# Substitutions in a minibinder against a DUF4376 protein

The target was a DUF4376 domain-containing protein from an unclassified Halomonas.

Target sequence: MDAARDEAFASGLEYDFNGETDVVQTRPQDQVNLLGLQAKAQRLIAAGQPEATLTFRGLKNVNRELTATEVEALTLAALGHIEGIYQKSWQLKDRLDAALEAGEHEKLKEVFW

Starting minibinder sequence: SMEEFEEAVKRFKELLKELLEMYEDERMRRMFRNMRRAVRQILDMLDGGDPDAYELAYYILKGMVSFLEAMREGARRRRRS

Modelled complex:
């Protein structure tokens, strides 16, 4: 279970930048950086600077200049992706535990990522 | 609750459709499409899941809806009739 979760985090969230697909990285260390970036974007927006640019760097290691508005959208999407991974991981673990407790070993084959 | 989550999804889809019709700027349209992709992935991950799992997803989605509502209001102010 935890290995599948970690692999999903490692794969990240596909994101289109100016027609080029890159990946917003969602590894545990990236999650803290995403929260920091979101906070910075929100501060700029609250200060009346939604057009101020911030630099984002995805998996392809390309510097992408985004407005604070675009950064907020990106970080919301990435946080949703992270939450979905956590919820699915917990859901699968609960199904696995229930099958083991009930002695229903054949249901173990149905617990997939 | 599941009902609140489903309502938020419906609202998100409505707002997104409107915004893609209102915004001509390709950067903004890409931003909206990226959010749509992310929500579709969330729905796929949660499909068939425990109703309680939707509670946290609901708050994230509600944040996205609030973001889109703000974008729509801004677009309406900039449009000249």
């Amino acid at each position: 279970m935890d290995a599948a979760r970690d692999e999903a985090f490692a794969s990240g969230l596909e994101y289109d930048f100016n027609g080029e697909t890159d990946v917003v990285q969602t590894r545990p260390q990236d999650q803290v950086n995403l929260l920091g970036l979101q906070a910075k974007a929100q501060r700029l927006i609250a200060a009346g600077q939604p057009e101020a640019t911030l630099t984002f760097r995805g998996l392809k290691n390309v510097n992408r200049e985004l407005t604070a508005t675009e950064v907020e959208a990106l970080t919301l999407a990435a946080l949703g992706h992270i939450e979905g991974i956590y919820q699915k991981s917990w859901q699968l673990k609960d199904r696995l535990d229930a099958a083991l407790e009930a002695g229903e070993h054949e249901k173990l084959k149905e617990v997939f990522w | 609750s599941m009902e609140e989550f489903e309502e938020a999804v419906k609202r998100f889809k409505e707002l997104l459709k409107e915004l893609l019709e209102m915004y001509e700027d390709e950067r903004m349209r890409r931003m909206f499409r990226n959010m749509r992709r992310a929500v579709r992935q969330i729905l796929d991950m949660l499909d068939g899941g425990d109703p309680d799992a939707y509670e946290l997803a609901y708050y994230i989605l509600k944040g996205m809806v609030s973001f889109l509502e703000a974008m729509r209001e801004g677009a309406r102010r900039r449009r000249r009739s």

All structures and outcomes here are computed predictions, and none was measured in an experiment.

## G63R

Predicted binding to the target improved after G63R. Gly63, in the binder's third helix, had only grazed target Leu76. Arginine packed against that leucine and formed a hydrogen bond with target Gln38. Its long hydrocarbon stem and polar tip probably suited a spot where a nonpolar side chain lay near an amide. This mutant became the baseline, the best design so far.

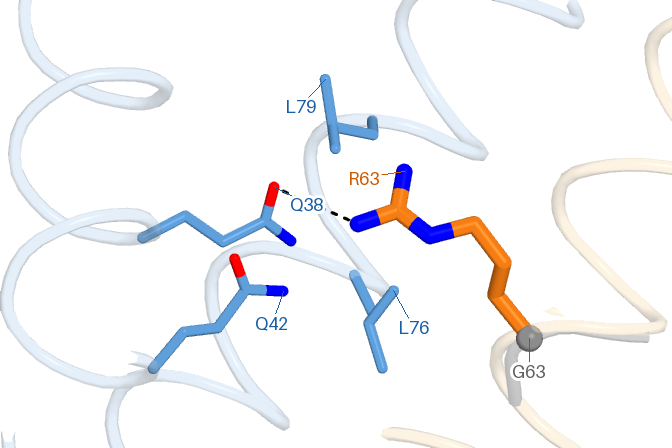
G63R, with the old residue in gray, the new side chain in orange, and target Gln38, Gln42, Leu76 and Leu79 in blue. Only one of the repeated predictions is pictured each time, with dashes for its possible hydrogen bonds; a bond that most other predictions lack is treated as absent in the text.

## F67K

Introducing F67K was predicted to lower binding sharply. Phe67, a turn further along the third helix, had rested against target Thr69, Glu72, Ala73 and Leu76. The mutant could not be placed reliably, so its contacts were unknown, but a flexible, charged lysine was plausibly a poor replacement for a broad nonpolar ring. The baseline kept Phe67.

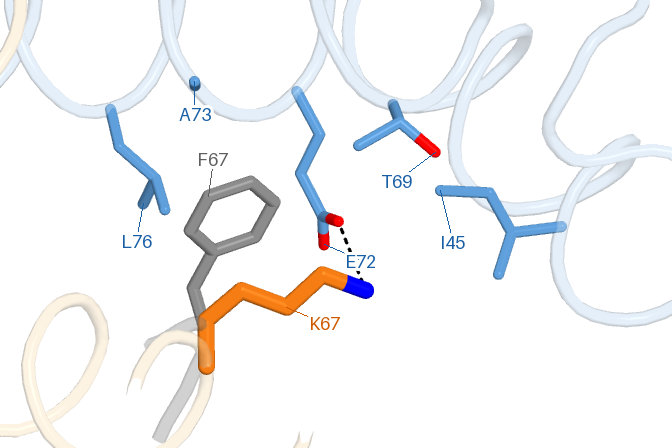
F67K beside target Ile45, Thr69, Glu72, Ala73 and Leu76.

## R63M

According to the model, R63M likely diminished binding by a wide margin. Methionine preserved the packing against target Leu76 but lost the hydrogen bond to target Gln38. That suggested that a long side chain was not enough here and that arginine's polar end mattered. Arg63 stayed.

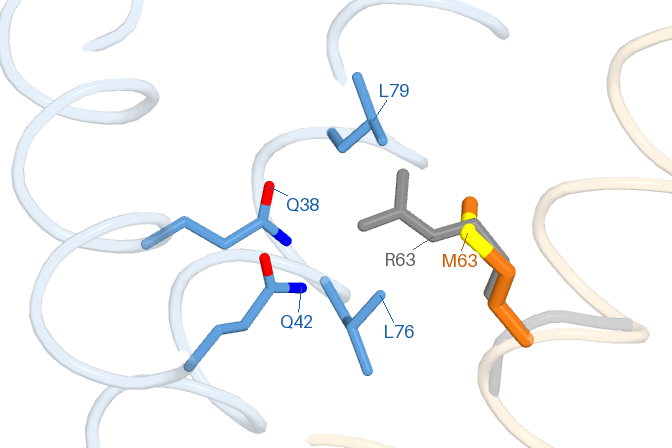
R63M with target Gln38, Gln42, Leu76 and Leu79.

## R27K and M45Q

For R27K with M45Q, the computed verdict was strongly destabilizing for binding. In the binder's second helix, Arg27 had formed a salt bridge with target Glu70 and a hydrogen bond to the backbone of target Glu65, while Met45 had covered target His81, Gly84 and Ile85.

No dependable bound structure emerged. Lysine lacks arginine's forked hydrogen-bonding group, and glutamine is more polar than methionine, so either could have been responsible. Both were dropped.

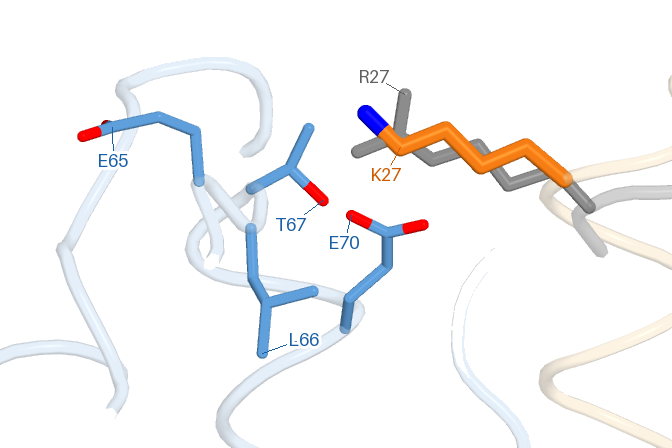
R27K near target Glu65, Leu66, Thr67 and Glu70.

## M45I and G49M

After M45I and G49M, the binder showed a gain in predicted affinity over the baseline. Binder Ile45 still met target Gly84 and Ile85, but exchanged His81 for Lys88, to which its backbone also hydrogen-bonded. In the binder's adjoining loop, Gly49 had only brushed target Gln91, whereas methionine lay across Lys88, Gln91 and Leu92.

The backbones of binder Gly48 and Asp50 also gained hydrogen bonds to target Arg95 and Gln91, respectively, although some contacts with target Gln87 and Trp90 disappeared. A more closely engaged loop may explain the gain, but neither substitution was tested alone. Both entered the baseline.

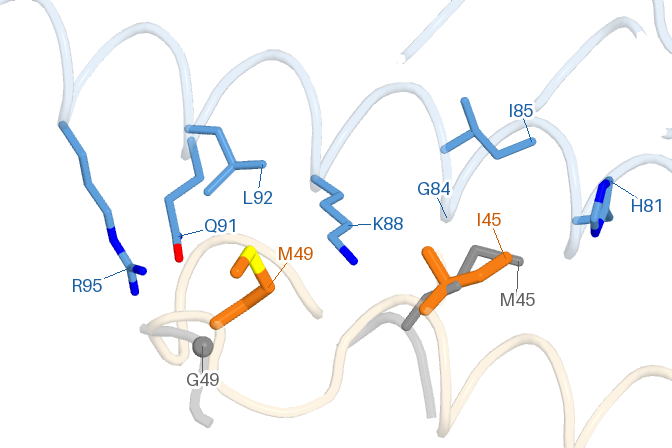
M45I and G49M with target His81, Gly84, Ile85, Lys88, Gln91, Leu92 and Arg95.

## R30K and I45A

Together, R30K and I45A greatly weakened modelled binding. Lys30, in the binder's second helix, retained arginine's salt bridge to target Asp16 but touched Gly19 in place of Phe17 and Asn18. Binder Ala45 reached only target Gly84, giving up Ile85 and Lys88. Lost packing at either site could have contributed, even with the charge conserved. The baseline was unchanged.

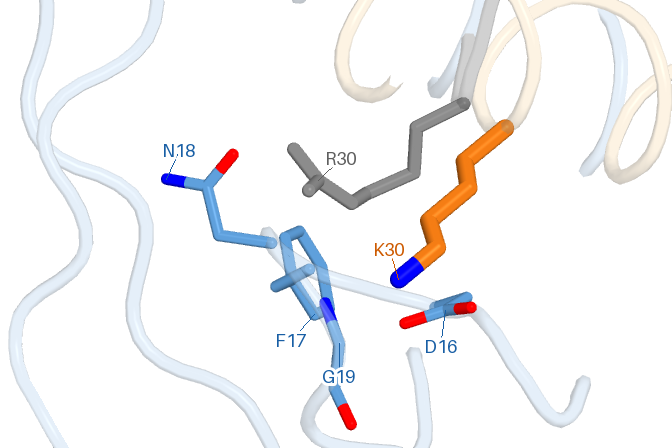
R30K beside target Asp16, Phe17, Asn18 and Gly19.

## M31A, A38E, Q41E and M49D

Predicted binding deteriorated severely after M31A, A38E, Q41E and M49D. Along the binder's second helix, Met31 had contacted target Thr69, Glu70 and Ala73, Ala38 had sat against target Leu13 and Ala77, and Gln41 had hardly engaged. Binder Met49 had supplied the loop's packing against target Lys88, Gln91 and Leu92.

The model found no convincing arrangement for this mutant. Removing methionines while putting acidic groups near nonpolar surface was a plausible cause, though the effects could not be separated. None was carried forward.

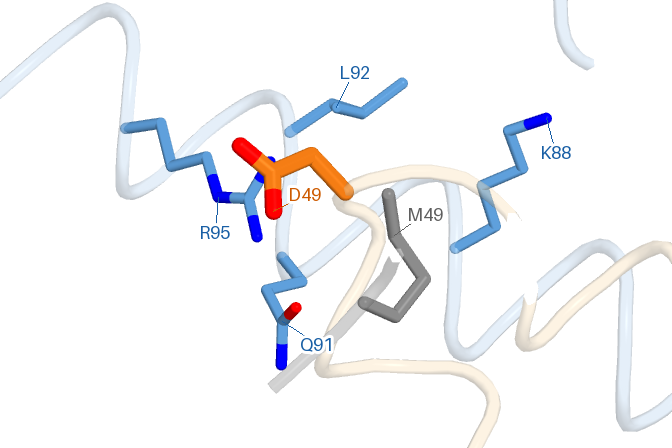
M49D, with the mutant laid onto the earlier design's pose, near target Lys88, Gln91, Leu92 and Arg95.

## F67L

Introducing F67L was expected to lower binding substantially. Leucine still touched target Glu72 and Ala73 but no longer reached Thr69 or Leu76. Distant contacts shifted too, including a loss of packing between binder Ile45 and target Ile85. This baseline apparently depended on the reach of the phenylalanine ring, which was retained.

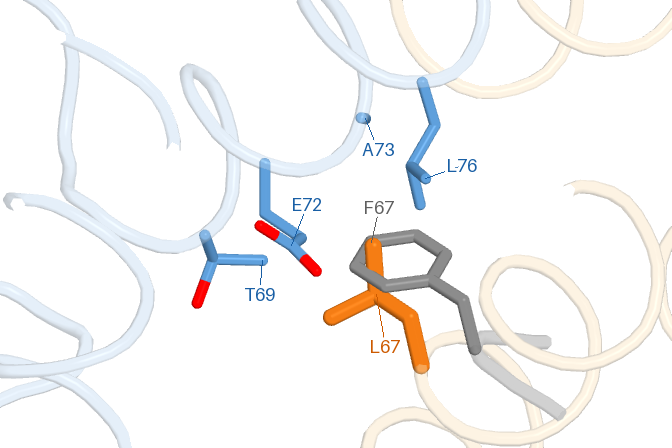
F67L with target Thr69, Glu72, Ala73 and Leu76.

## R27F

The model indicated that R27F likely reduced binding a great deal. It gave no trustworthy placement for the mutant. A phenylalanine side chain can form neither the salt bridge to target Glu70 nor the hydrogen bond to the backbone of target Glu65, so the loss of those polar links was a reasonable explanation. Arg27 remained in the binder.

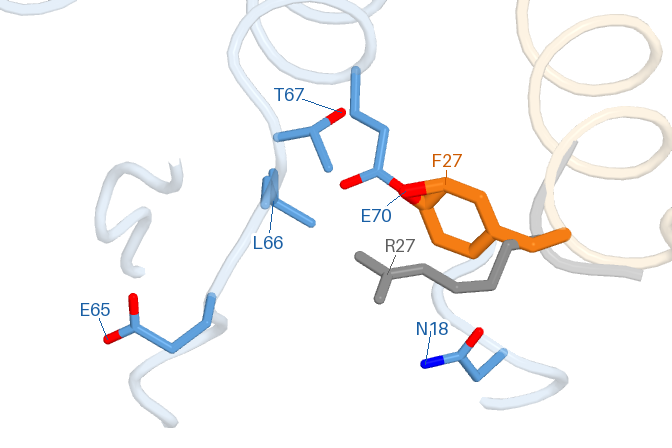
R27F near target Asn18, Glu65, Leu66, Thr67 and Glu70.

## D50E and F67W

The pairing of D50E and F67W was computed to be highly destabilizing for binding. In the binder's loop, Glu50 kept the contacts with target Gln91 but lost aspartate's salt bridge to target Arg95, and neighboring Met49 let go of target Leu92. Binder Trp67 kept all of phenylalanine's partners and added a hydrogen bond to target Glu72.

The cost may have come from the loop or from accommodating the larger ring; the contacts did not settle which. Neither substitution was kept.

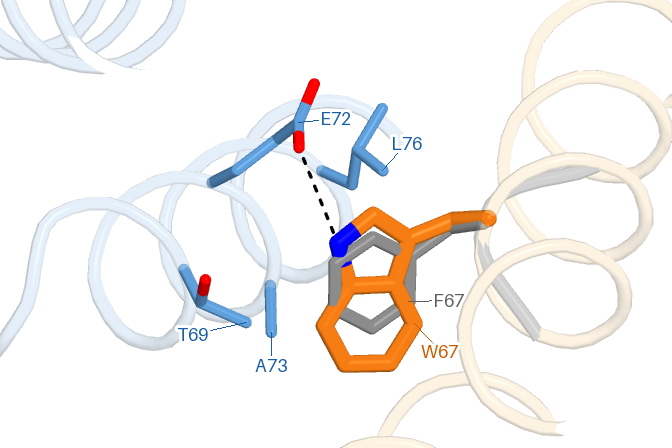
F67W beside target Thr69, Glu72, Ala73 and Leu76.

## M31I

After M31I, the binder showed a loss in predicted affinity relative to the baseline. Methionine had spanned target Thr69, Glu70 and Ala73, while isoleucine met only Glu70. Both are nonpolar, so the difference probably lay in shape: isoleucine branches close to the backbone and has less reach. The baseline retained Met31.

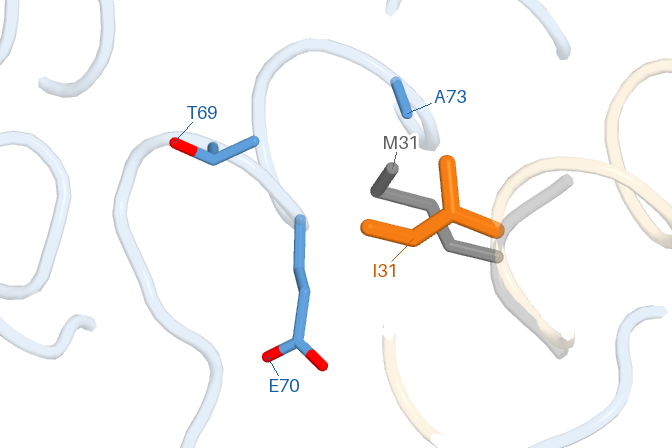
M31I with target Thr69, Glu70 and Ala73.

## A38D and R63Q

A38D with R63Q weakened predicted binding drastically, leaving the bound arrangement uncertain. Aspartate put a charge where alanine had nestled against target Leu13 and Ala77. Glutamine shortened and neutralized the side chain that had reached target Gln38 and Leu76. Either could have done the damage, and both were discarded.

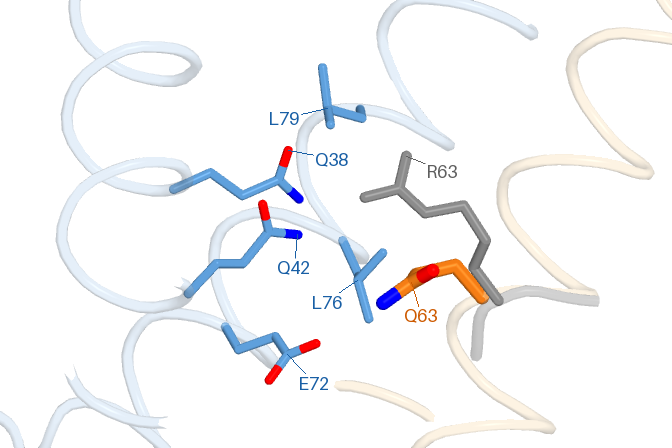
R63Q, with the mutant superimposed on the earlier design's pose, near target Gln38, Gln42, Glu72, Leu76 and Leu79.

## L56S and R63F

Modelled binding fell steeply after L56S and R63F. In the binder's third helix, Leu56 had leaned on target Glu83 and Gln87, and serine formed hydrogen bonds with both. Binder Phe63, however, lost the bond to target Gln38 and scarcely reached Leu76. Some contacts around the binder's loop also slipped. Given the R63M result, losing arginine was the likelier cause, though this pair did not isolate it. The baseline stood.

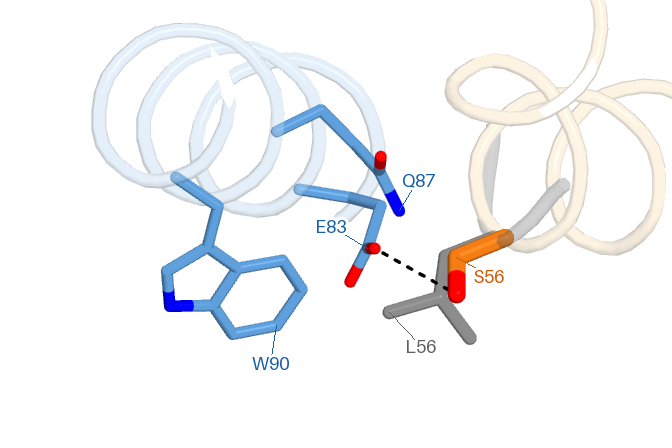
L56S beside target Glu83, Gln87 and Trp90.

## R30N, L56S, A70F and G74R

Introducing R30N, L56S, A70F and G74R was predicted to raise binding. Binder Asn30 traded arginine's salt bridge and packing for hydrogen bonds to the backbone and side chain of target Asp16. Binder Ser56 again hydrogen-bonded to target Glu83 and Gln87.

Further along the third helix, Ala70 and Gly74 had made no lasting contact with the target. Now Phe70 rested on the target's own Ile45, while Arg74 lay against target Pro50, formed a salt bridge with Glu51 and hydrogen-bonded to Thr69. Elsewhere, binder Ala38 lost touch with target Leu13, and binder Ile45 lost its backbone bond to target Lys88.

Extending the interface plausibly helped, but no single substitution could take the credit. All four passed into the baseline.

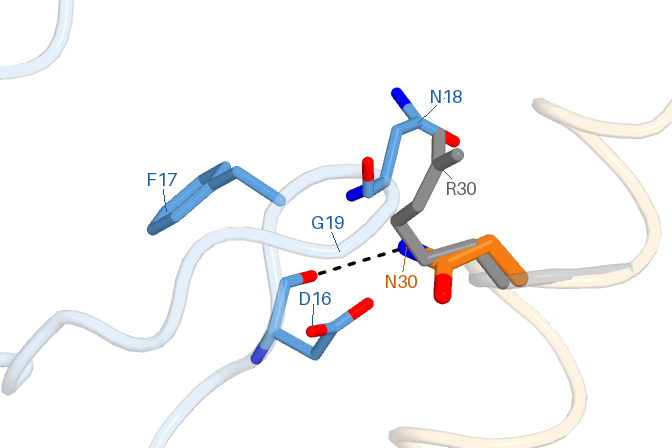
R30N with target Asp16, Phe17, Asn18 and Gly19.

## F67L alongside Phe70 and Arg74

By the model's account, F67L likely had no appreciable effect on binding this time. Leucine again lost target Thr69 and Leu76. Binder Phe70 picked up target Pro50, while binder Arg74 lost its contacts with Pro50 and Thr69.

The same local loss had been costly before, so the newer contacts nearby may have made the ring less essential. A substitution's effect can depend on the rest of the sequence. With no gain, the baseline kept Phe67.

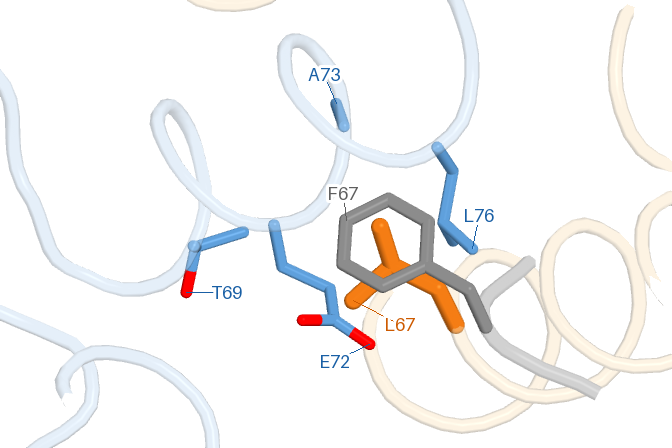
F67L near target Thr69, Glu72, Ala73 and Leu76.

## I42L

For I42L, the predicted verdict was neutral for binding. Ile42, in the binder's second helix, had sat against target Gly80, whereas leucine only skimmed Gly80 and Gly84. Binder Ala53 gained a contact with target Gln87. The site seemed to tolerate a nonpolar side chain of equal size and different branching, but Ile42 stayed.

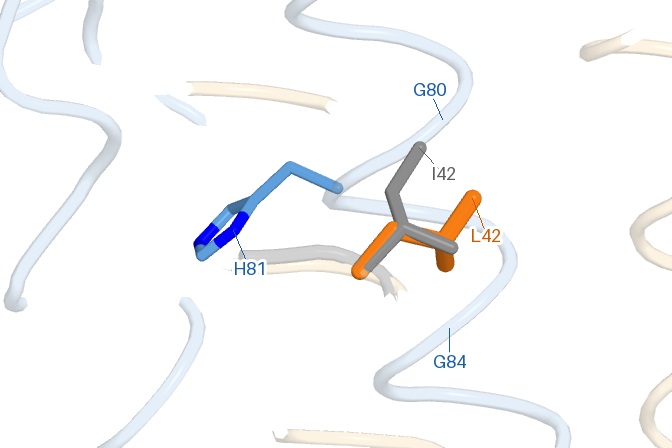
I42L beside target Gly80, His81 and Gly84.

## The final design

The best design carried R30N, M45I, G49M, L56S, G63R, A70F and G74R. It was predicted to bind far better than the starting minibinder, and its interface was modelled with confidence.

Final sequence: SMEEFEEAVKRFKELLKELLEMYEDERMRNMFRNMRRAVRQILDILDGMDPDAYESAYYILKRMVSFLEFMRERARRRRRS

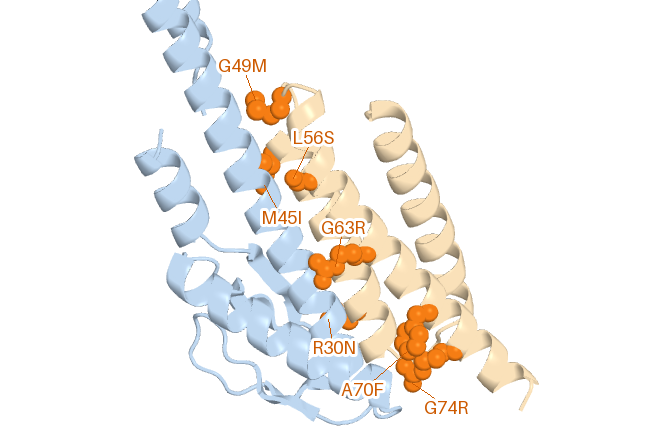
The final complex, with the target in pale blue, the binder in pale orange, and side chains that differ from the start as orange spheres.

## What this target wants from a binder

The predictions favored two helices and their connecting loop, with nonpolar side chains laid along the target helix from Thr69 to Leu92. On the binder, that meant a long methionine at 31, isoleucine or leucine at 42, and the combination of Ile45 and Met49. Phenylalanine was the safest choice at 67, where leucine was tolerated only in the final background. Binder Met35, Ile60, Met64 and Met71 added packing but were never varied.

Among polar contacts, the clearest preferences were for binder Arg27, facing target Glu65 and Glu70, and binder Arg63, reaching target Gln38. The binder's Asn30, Ser56, Phe70 and Arg74 were favored as a group, supplying short hydrogen-bonding side chains and extending the interface to target Ile45, Pro50 and Glu51.

The predictions argued against nonpolar replacements for the arginines at binder positions 27 and 63, lysine at 67 and isoleucine at 31. Acidic residues at 38 or 49, alanine or glutamine at 45, and Glu50 with Trp67 also looked risky, although that evidence came only from combined substitutions.